The target was single-stranded DNA binding protein Ssb-like OB fold domain-containing protein.

Target sequence: MKISELKPGTGNATIELAEVTAIEEPRDVLTRFGKKTRVANATIKDESGEITLSLWGDDINRIAIGDKIKIENGWVSEFRGSPQISAGKYGKITKVE

Starting antibody Fv, numbered sequentially along each chain: VH: QVQLVQSGAEVKKPGSSVKVSCKASGGNFRNYEMSWVRQAPGQGLEWMGGIILIIRIINYAQKFQGRVTITADESTSTAYMELSSLRSEDTAVYYCARVSINPEEPGEFVWGKGTTVTVSS VL: QSVLTQPPSVSAAPGQKVTISCSGSSSKIDLRDFSWYQQLPGTAPKLLIYDNNERFSGIPDRFSGSKSGTSATLGITGLQTGDEADYYCGTDDRTPPNAEVFGGGTKLTVL

Modelled complex:
């Protein structure tokens, strides 16, 4: 799918190729019940547009600005009308090339 | 003390919408996950969605996608859940629940007392 | 339909032990962490156990949890009449989709 085709509520979303253009400073957060993890919001783009990608846990360490990535089984959510995507627990972000 | 104050009971007709509020006291509102869970009479718990302001995420359960809208007003420390196109099976108690996601704060998991929504013609 | 299956009811005498099971049927369930909630009559739910076996703050150690594969178990020892409630299992996943999935609930009667 192209980024412009992603709508909130899309499950099993696939982005074949996107470039990471920005990554915000990671934040330490607790899970719902007190286990510690980290989150960082990234911006990714393809020829159709941009979307926010939520990076969780170890993905923050693996993904850098300039990387080309593929997303499989992603989930499209929203914040104040703006779509965003995450791989979630069961999705996968892989570097391309 | 953290408390969640929900709006009062509502009676609605099929096809209309309802907007339930949940006002939080204490703590920094941005640092919380606010979730919405409903419970139909004699039934179990059903998660609807949640909002986490500090990391800018709103998630909806797939069942409610397209019908539910979750918003928050930081200036009043209030979260809202709006459910549209109401049907009789939407008759339920609607709970908000709050937990801090800030590692520097004590972990508290707090539920509101619920808002009864009755959908009948 | 609940993805997580619980017995509809269990009962035991004061001072005894009970266990409440929670079984997943989806292949994704065996990768999830389980939580347990207590709902006393006429009240909102209360978190007891998270991450399969961690007690939430203020929960006495007579409440315990465990996980094996796609199944979770809540154990309650030293039963008190105040333990009479509905008990729900759930999966704890902050990330979408289906971040929270609840079982159908188990009514505990203390006789």
């Amino acid at each position: 799918m192209k980024i412009s085709e992603l709508k909130p509520g899309t499950g099993n979303a696939t982005i074949e190729l996107a470039e990471v253009t920005a990554i915000e400073e990671p934040r330490d957060v607790l899970t719902r019940f007190g286990k510690k993890t980290r989150v960082a919001n990234a911006t990714i783009k393809d020829e159709s547009g941009e979307i926010t990608l939520s990076l969780w846990g170890d993905d923050i360490n693996r993904i850098a600005i300039g990387d080309k990535i593929k997303i499989e089984n992603g989930w499209v959510s929203e914040f104040r009308g703006s779509p965003q995507i995450s791989a979630g627990k069961y999705g996968k972000i892989t570097k391309v090339e | 003390q953290v408390q969640l104050v929900q709006s009062g009971a509502e009676v609605k007709k099929p096809g209309s919408s309802v907007k339930v509020s949940c006002k939080a006291s204490g703590g920094n509102f941005r640092n919380y996950e606010m979730s919405w869970v409903r419970q139909a009479p004699g039934q179990g718990l059903e998660w609807m969605g949640g909002i986490i302001l500090i990391i800018r995420i709103i998630n909806y359960a797939q069942k409610f996608q397209g019908r539910v809208t979750i918003t928050a007003d930081e200036s009043t420390s209030t979260a809202y859940m709006e459910l549209s196109s109401l049907r009789s099976e939407d008759t339920a108690v609607y709970y908000c629940a709050r937990v801090s996601i800030n590692p520097e704060e004590p972990g508290e998991f707090v539920w509101g007392k619920g808002t009864t929504v009755t959908v009948s013609s | 339909q609940s993805v997580l299956t619980q017995p509809p009811s269990v009962s035991a005498a004061p001072g005894q032990k009970v266990t409440i099971s929670c079984s997943g049927s989806s292949s994704k369930i065996d990768l999830r962490d389980f939580s347990w909630y207590q709902q006393l009559p006429g009240t909102a739910p209360k978190l007891l156990i998270y991450d399969n076996n961690e007690r939430f703050s203020g929960i006495p150690d007579r409440f315990s949890g465990s996980k094996s594969g796609t199944s979770a178990t809540l154990g309650i020892t030293g039963l008190q009449t105040g333990d009479e409630a509905d008990y729900y299992c759930g999966t704890d996943d902050r990330t979408p989709p289906n971040a929270e999935v609840f079982g159908g609930g188990t009514k505990l009667t203390v006789l």

Every structure and binding outcome below was computed rather than measured.

## Variant 1: CDR-L3

Once T to N at light position 95 and P to K at light 97 were made, the predicted interaction was severely undermined. Light T95 had packed against target W56 and G88 and hydrogen-bonded to the target K89 backbone, while light P97 had no stable contact. The variant could not be placed reliably, and the starting design remained the running best.

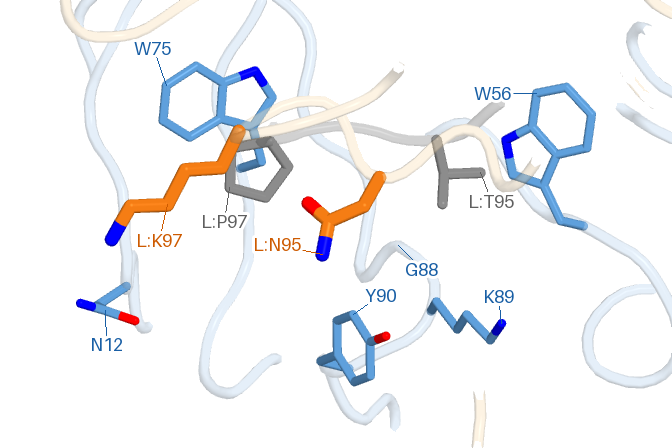
Light T to N at 95 and P to K at 97, overlaid on the earlier pose near target W56 and K89, with old side chains gray, new ones orange and target residues blue. Dashes in these pictures mark polar contacts in a single prediction; a bond that most other predictions lack is treated as absent in the text.

## Variant 2: CDR-H2

With R to N at heavy position 56 and I to V at heavy 58, predicted binding was much weaker than that of the running best. Heavy R56 had formed a salt bridge with target E24 and a backbone hydrogen bond to target Q84, and both original residues had packed against target F79. The pose became uncertain, possibly because short, neutral asparagine cannot replace that bridge.

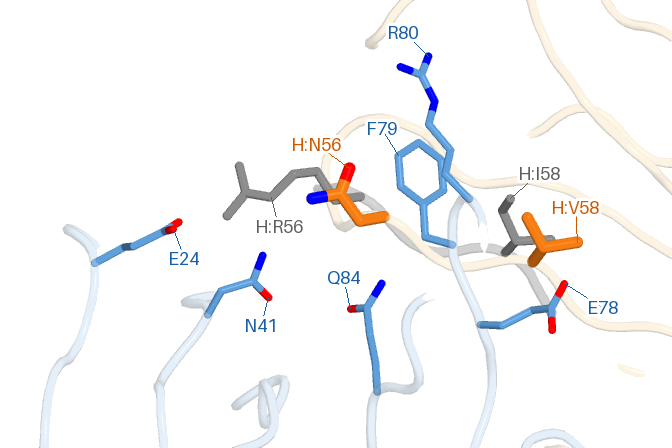
Heavy R to N at 56 and I to V at 58, near target E24, E78 and F79.

## Variant 3: CDR-H2 and CDR-H3

The variant with I to V at heavy position 55 and F to L at heavy 109 was predicted to bind worse. Heavy V55 kept target V39 and N41 but no longer reached target W56. Heavy F109 had packed against target R32 and F33, whereas leucine only grazed the arginine. Both smaller side chains probably left surface uncovered.

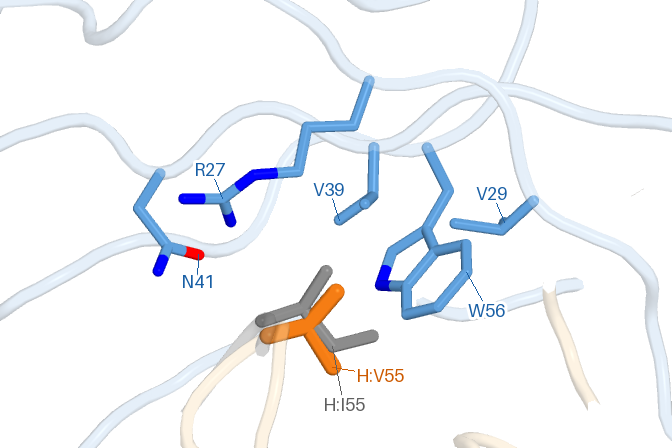
Heavy I to V at 55, near target V39, N41 and W56.

## Variant 4: CDR-H2 and CDR-H3

Changing R to S at heavy position 56 and F to M at heavy 109 left the modelled hold far looser. No dependable pose emerged. Serine lacks the charge to pair with target E24, and methionine lacks the ring that had lain against target R32 and F33, so either change could have contributed.

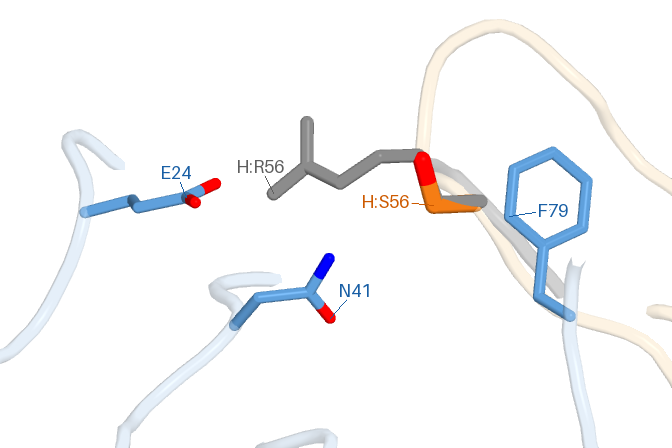
Heavy R to S at 56, near target E24 and F79.

## Variant 5: CDR-L3

Our calculations indicated that D to T at light position 92 with P to G at light 97 strongly disfavored complex formation. Light D92 had packed against target F33, and light P97 had no lasting contact. Glycine may have loosened the loop, but the new pose was too uncertain to tell.

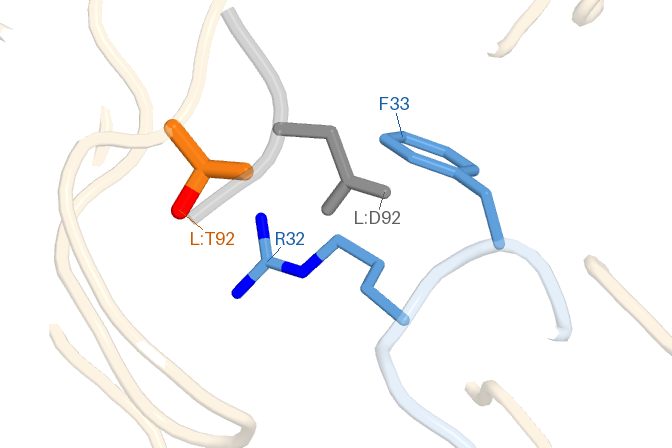
Light D to T at 92, near target R32 and F33.

## Variant 6: CDR-H1 and CDR-H3

Changing S to W at heavy position 35 and I to V at heavy 101 lowered predicted binding. Heavy I101 had packed against target V29 and shared a backbone hydrogen bond with target L30, while heavy S35 had no consistent contact. The pose was unresolved, though tryptophan may have crowded a site suited to a small residue.

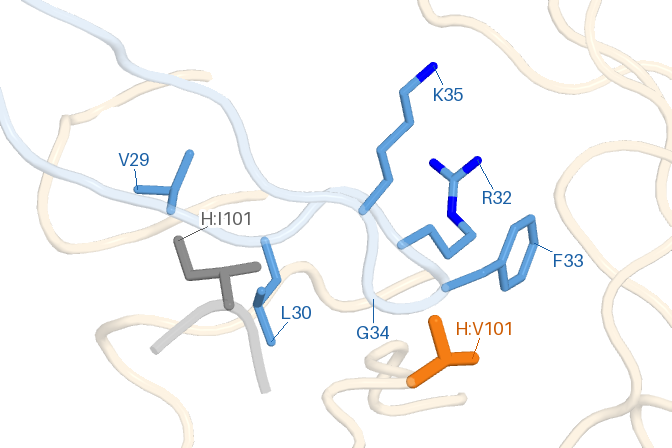
Heavy I to V at 101, overlaid on the earlier pose near target V29 and L30.

## Variant 7: CDR-H2 and CDR-H3

Once I to L at heavy position 57 and V to D at heavy 99 were made, the predicted interaction was greatly weakened. Heavy I57 had only skimmed the surface around target W56 and F79, and heavy V99 had packed against target R32. No reliable pose resulted, perhaps because burying a carboxylate cost more than the nearby arginine repaid.

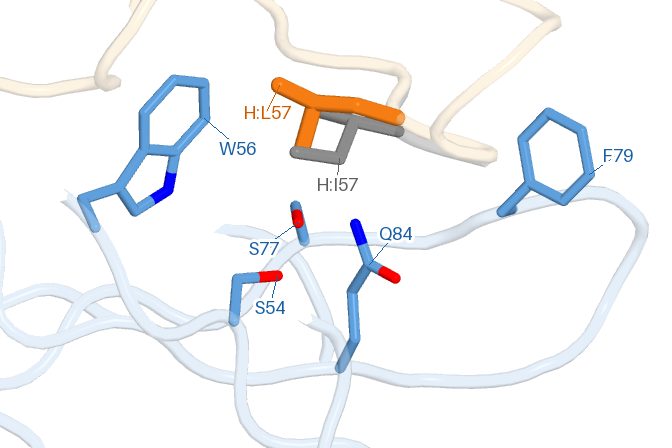
Heavy I to L at 57, near target W56 and F79.

## Variant 8: CDR-H2, CDR-L1 and CDR-L3

With R to Y at heavy position 56, R to Y at light 32 and P to Y at light 96, predicted binding was much weaker. Light R32 had packed against target Y90, and light P96 had brushed target W75. The pose was again uncertain. Every replacement of heavy R56 had removed the charge facing target E24 and fared badly, although none was tested alone.

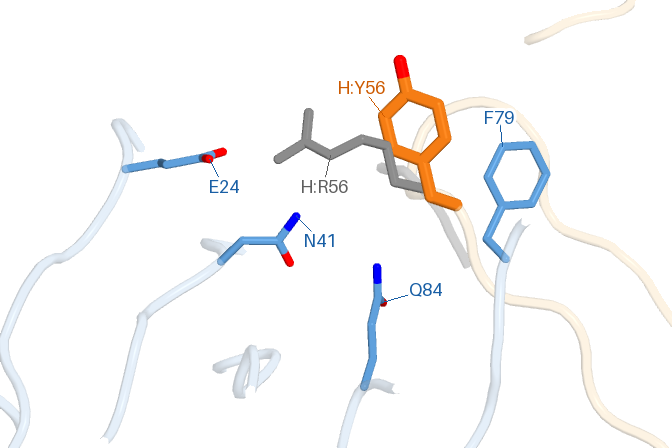
Heavy R to Y at 56, near target E24, F79 and Q84.

## Variant 9: CDR-H1 and CDR-H2

The variant with E to D at heavy position 33, I to L at heavy 54 and I to M at heavy 57 was predicted to bind better and became the running best. Heavy D33 formed a salt bridge with target R32, which glutamate had hardly contacted, suggesting that the shorter acid fitted better. Heavy L54 still packed against target R27, and heavy M57 remained in light contact. Some packing was lost elsewhere, and no single change could be credited.

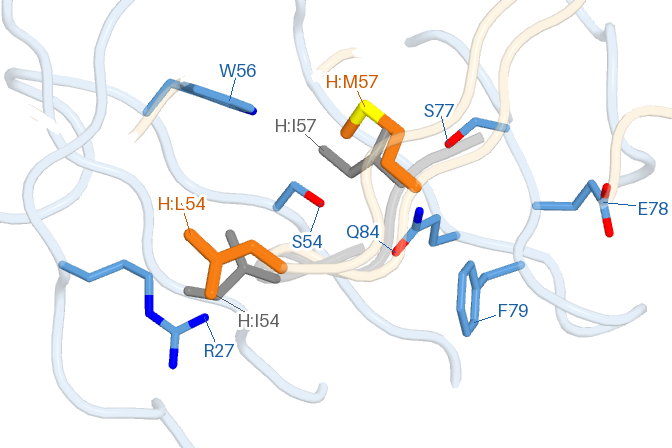
Heavy I to M at 57 and I to L at 54, near target R27, W56 and F79.

## Variant 10: CDR-H1 and light framework

Changing D to N at heavy position 33 and Y to H at light 50 left the modelled hold about as it was, and neither change was kept. Light H50 still packed against target F33. Heavy N33 lost the salt bridge to target R32, but a new one between light E54 and target K35 may have compensated.

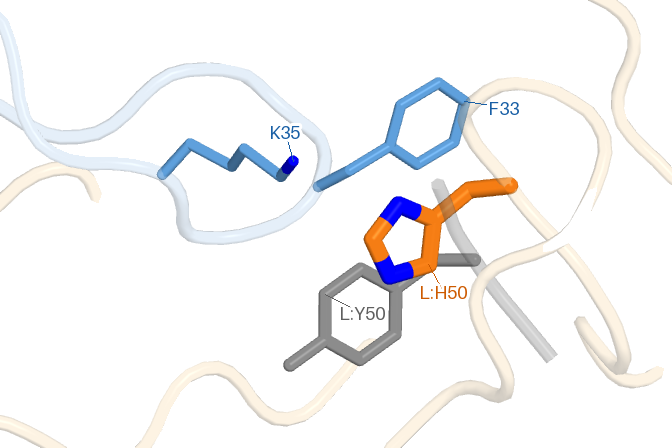
Light Y to H at 50, near target F33 and K35.

## Variant 11: CDR-H3 and CDR-L3

Our calculations indicated that G to L at heavy position 107 with R to E at light 94 strongly favored complex formation, and both were carried forward. Light E94 packed against target K89, where arginine had made only glancing contacts nearby. Reversing the charge beside a lysine plausibly relieved repulsion. Heavy L107 came just within reach of target L30, and heavy M57 gained packing against target W56.

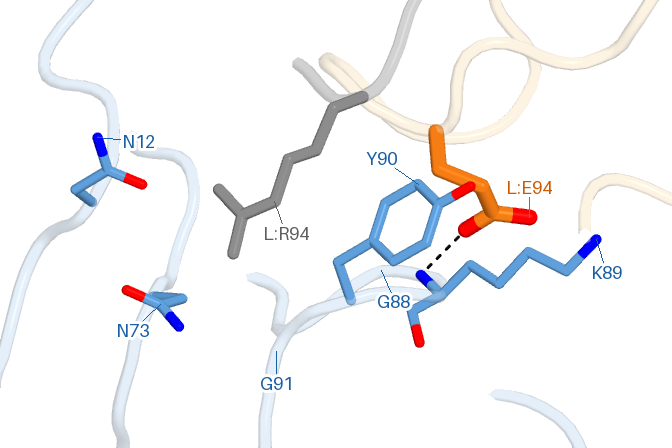
Light R to E at 94, near target K89 and Y90.

## Variant 12: CDR-H3 and CDR-L3

Changing I to V at heavy position 101 and P to I at light 97 made little predicted difference, so the running best stood. Heavy V101 kept the backbone bond to target L30 but lost target V29, which light I97 now covered while retaining target W56. This tolerance hinted that tryptophan had been the problem in variant 6, though the backgrounds differed.

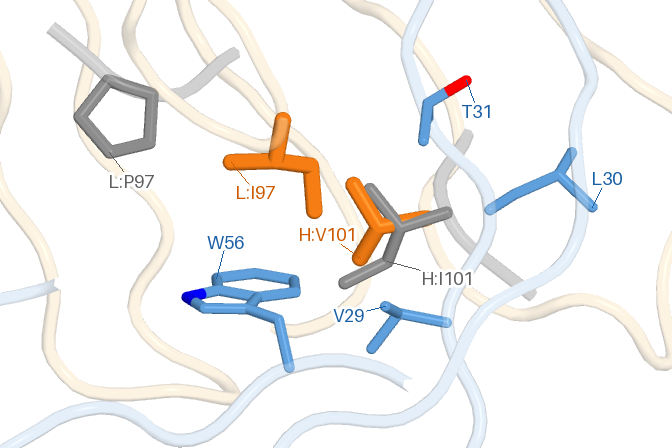
Light P to I at 97 and heavy I to V at 101 near target V29 and W56, with the old binder overlaid on the new pose.

## Variant 13: CDR-H3 and CDR-L3

Once I to W at heavy position 101 and N to Q at light 98 were made, the predicted interaction was essentially preserved, and neither was retained. Heavy W101 kept the backbone bond and extended its packing from target V29 to L30, T31 and W56. Light Q98 still hydrogen-bonded to target R32 but stopped packing against it. Losses elsewhere, including heavy M57 against target W56, may have offset the gains.

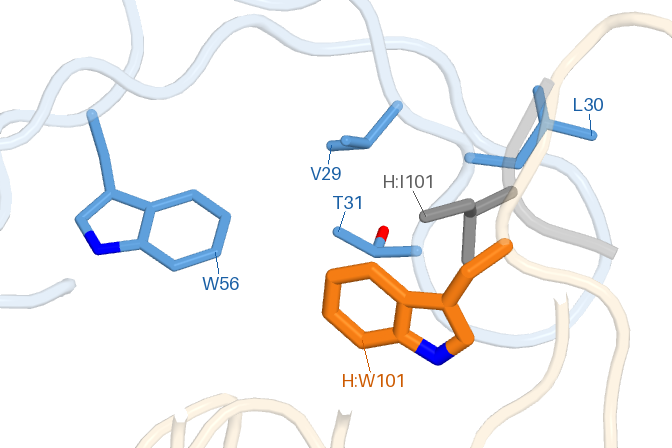
Heavy I to W at 101, near target V29, L30, T31 and W56.

## Variant 14: CDR-H3 and CDR-L3

With P to L at heavy position 103, G to Q at light 90 and E to W at light 100, predicted binding was far weaker. Heavy L103 lost target V29, and light Q90 grazed target R32 rather than F33. Light W100 packed against target R32 but lost the salt bridge, and the bonds from heavy D33 and S35 to that arginine also vanished. Dismantling its polar surroundings was a likely cause.

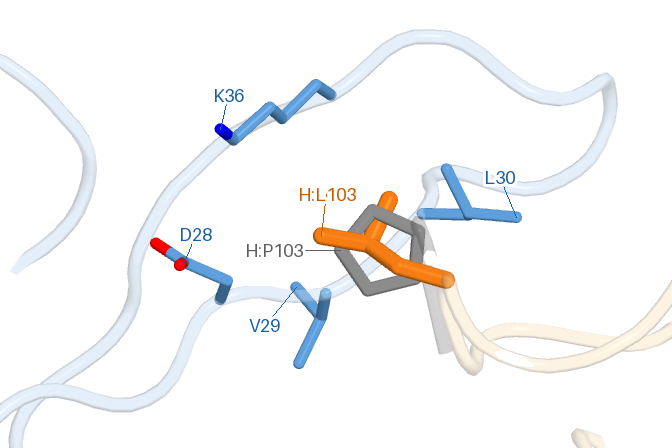
Heavy P to L at 103, near target D28, V29, L30 and K36.

## Variant 15: CDR-L3

The variant with P to I at light position 96 and N to I at light 98 was predicted to bind better and became the running best. Light I96 packed against target W75 as proline had, while light I98 gave up hydrogen bonding and packing with target R32. These contacts did not explain the gain. It may have arisen elsewhere, as heavy N59 hydrogen-bonded to target W75, and target K89 gained a backbone hydrogen bond from light L31 and a salt bridge from light D33.

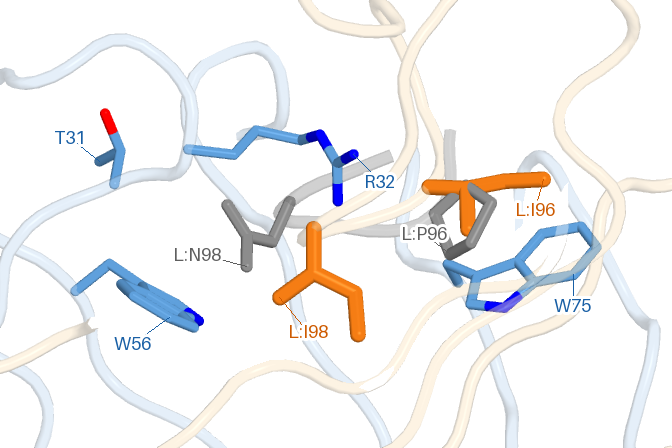
Light N to I at 98 and P to I at 96, near target R32, W56 and W75.

## Variant 16: CDR-L1 and CDR-L3

Changing L to S at light position 31 and D to E at light 92 left the modelled hold much as it was, and neither was kept. Light E92 retained target F33 and the salt bridge to target K89 but lost target Y90. Light S31 and D33 lost their bonds to target K89. New packing by light I29 against target Y90 may have compensated.

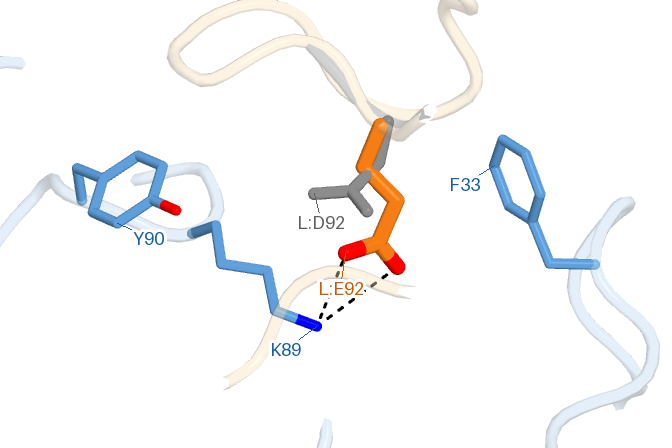
Light D to E at 92, near target F33, K89 and Y90.

## Final design

Variant 15 was the best overall, combining the changes from variants 9, 11 and 15. It had a confidently modelled interface and was predicted to bind far better than the starting design.

Final sequence: VH: QVQLVQSGAEVKKPGSSVKVSCKASGGNFRNYDMSWVRQAPGQGLEWMGGIILLIRMINYAQKFQGRVTITADESTSTAYMELSSLRSEDTAVYYCARVSINPEEPLEFVWGKGTTVTVSS VL: QSVLTQPPSVSAAPGQKVTISCSGSSSKIDLRDFSWYQQLPGTAPKLLIYDNNERFSGIPDRFSGSKSGTSATLGITGLQTGDEADYYCGTDDETIPIAEVFGGGTKLTVL

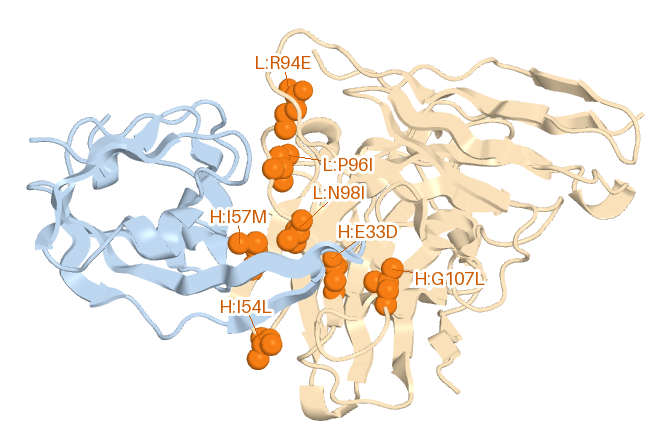
The final complex, with the target pale blue, the binder pale orange and side chains differing from the start as orange spheres.

## What the predictions favored

The predictions favored acidic partners for the target's basic residues: heavy D33 and light E100 at target R32, supported by a small polar heavy S35, and light D33, D51, D92 and E94 around target K35, K89 and Y90. Target E24 favored the opposite charge, supplied by heavy R56.

Hydrophobic side chains suited the aromatic patches, with heavy L53 and I58 against target F79, heavy I55 and M57 against target W56, and light I96 and P97 against target W75. Heavy 101 bonded to target L30 through its backbone and tolerated valine, isoleucine or tryptophan.

Changes were never tested singly, so the cautions remained inferences. The predictions argued against removing the charge at heavy 56 or light 100, shrinking heavy I55 or F109, adding bulk at heavy 35, and placing an acid at heavy 99.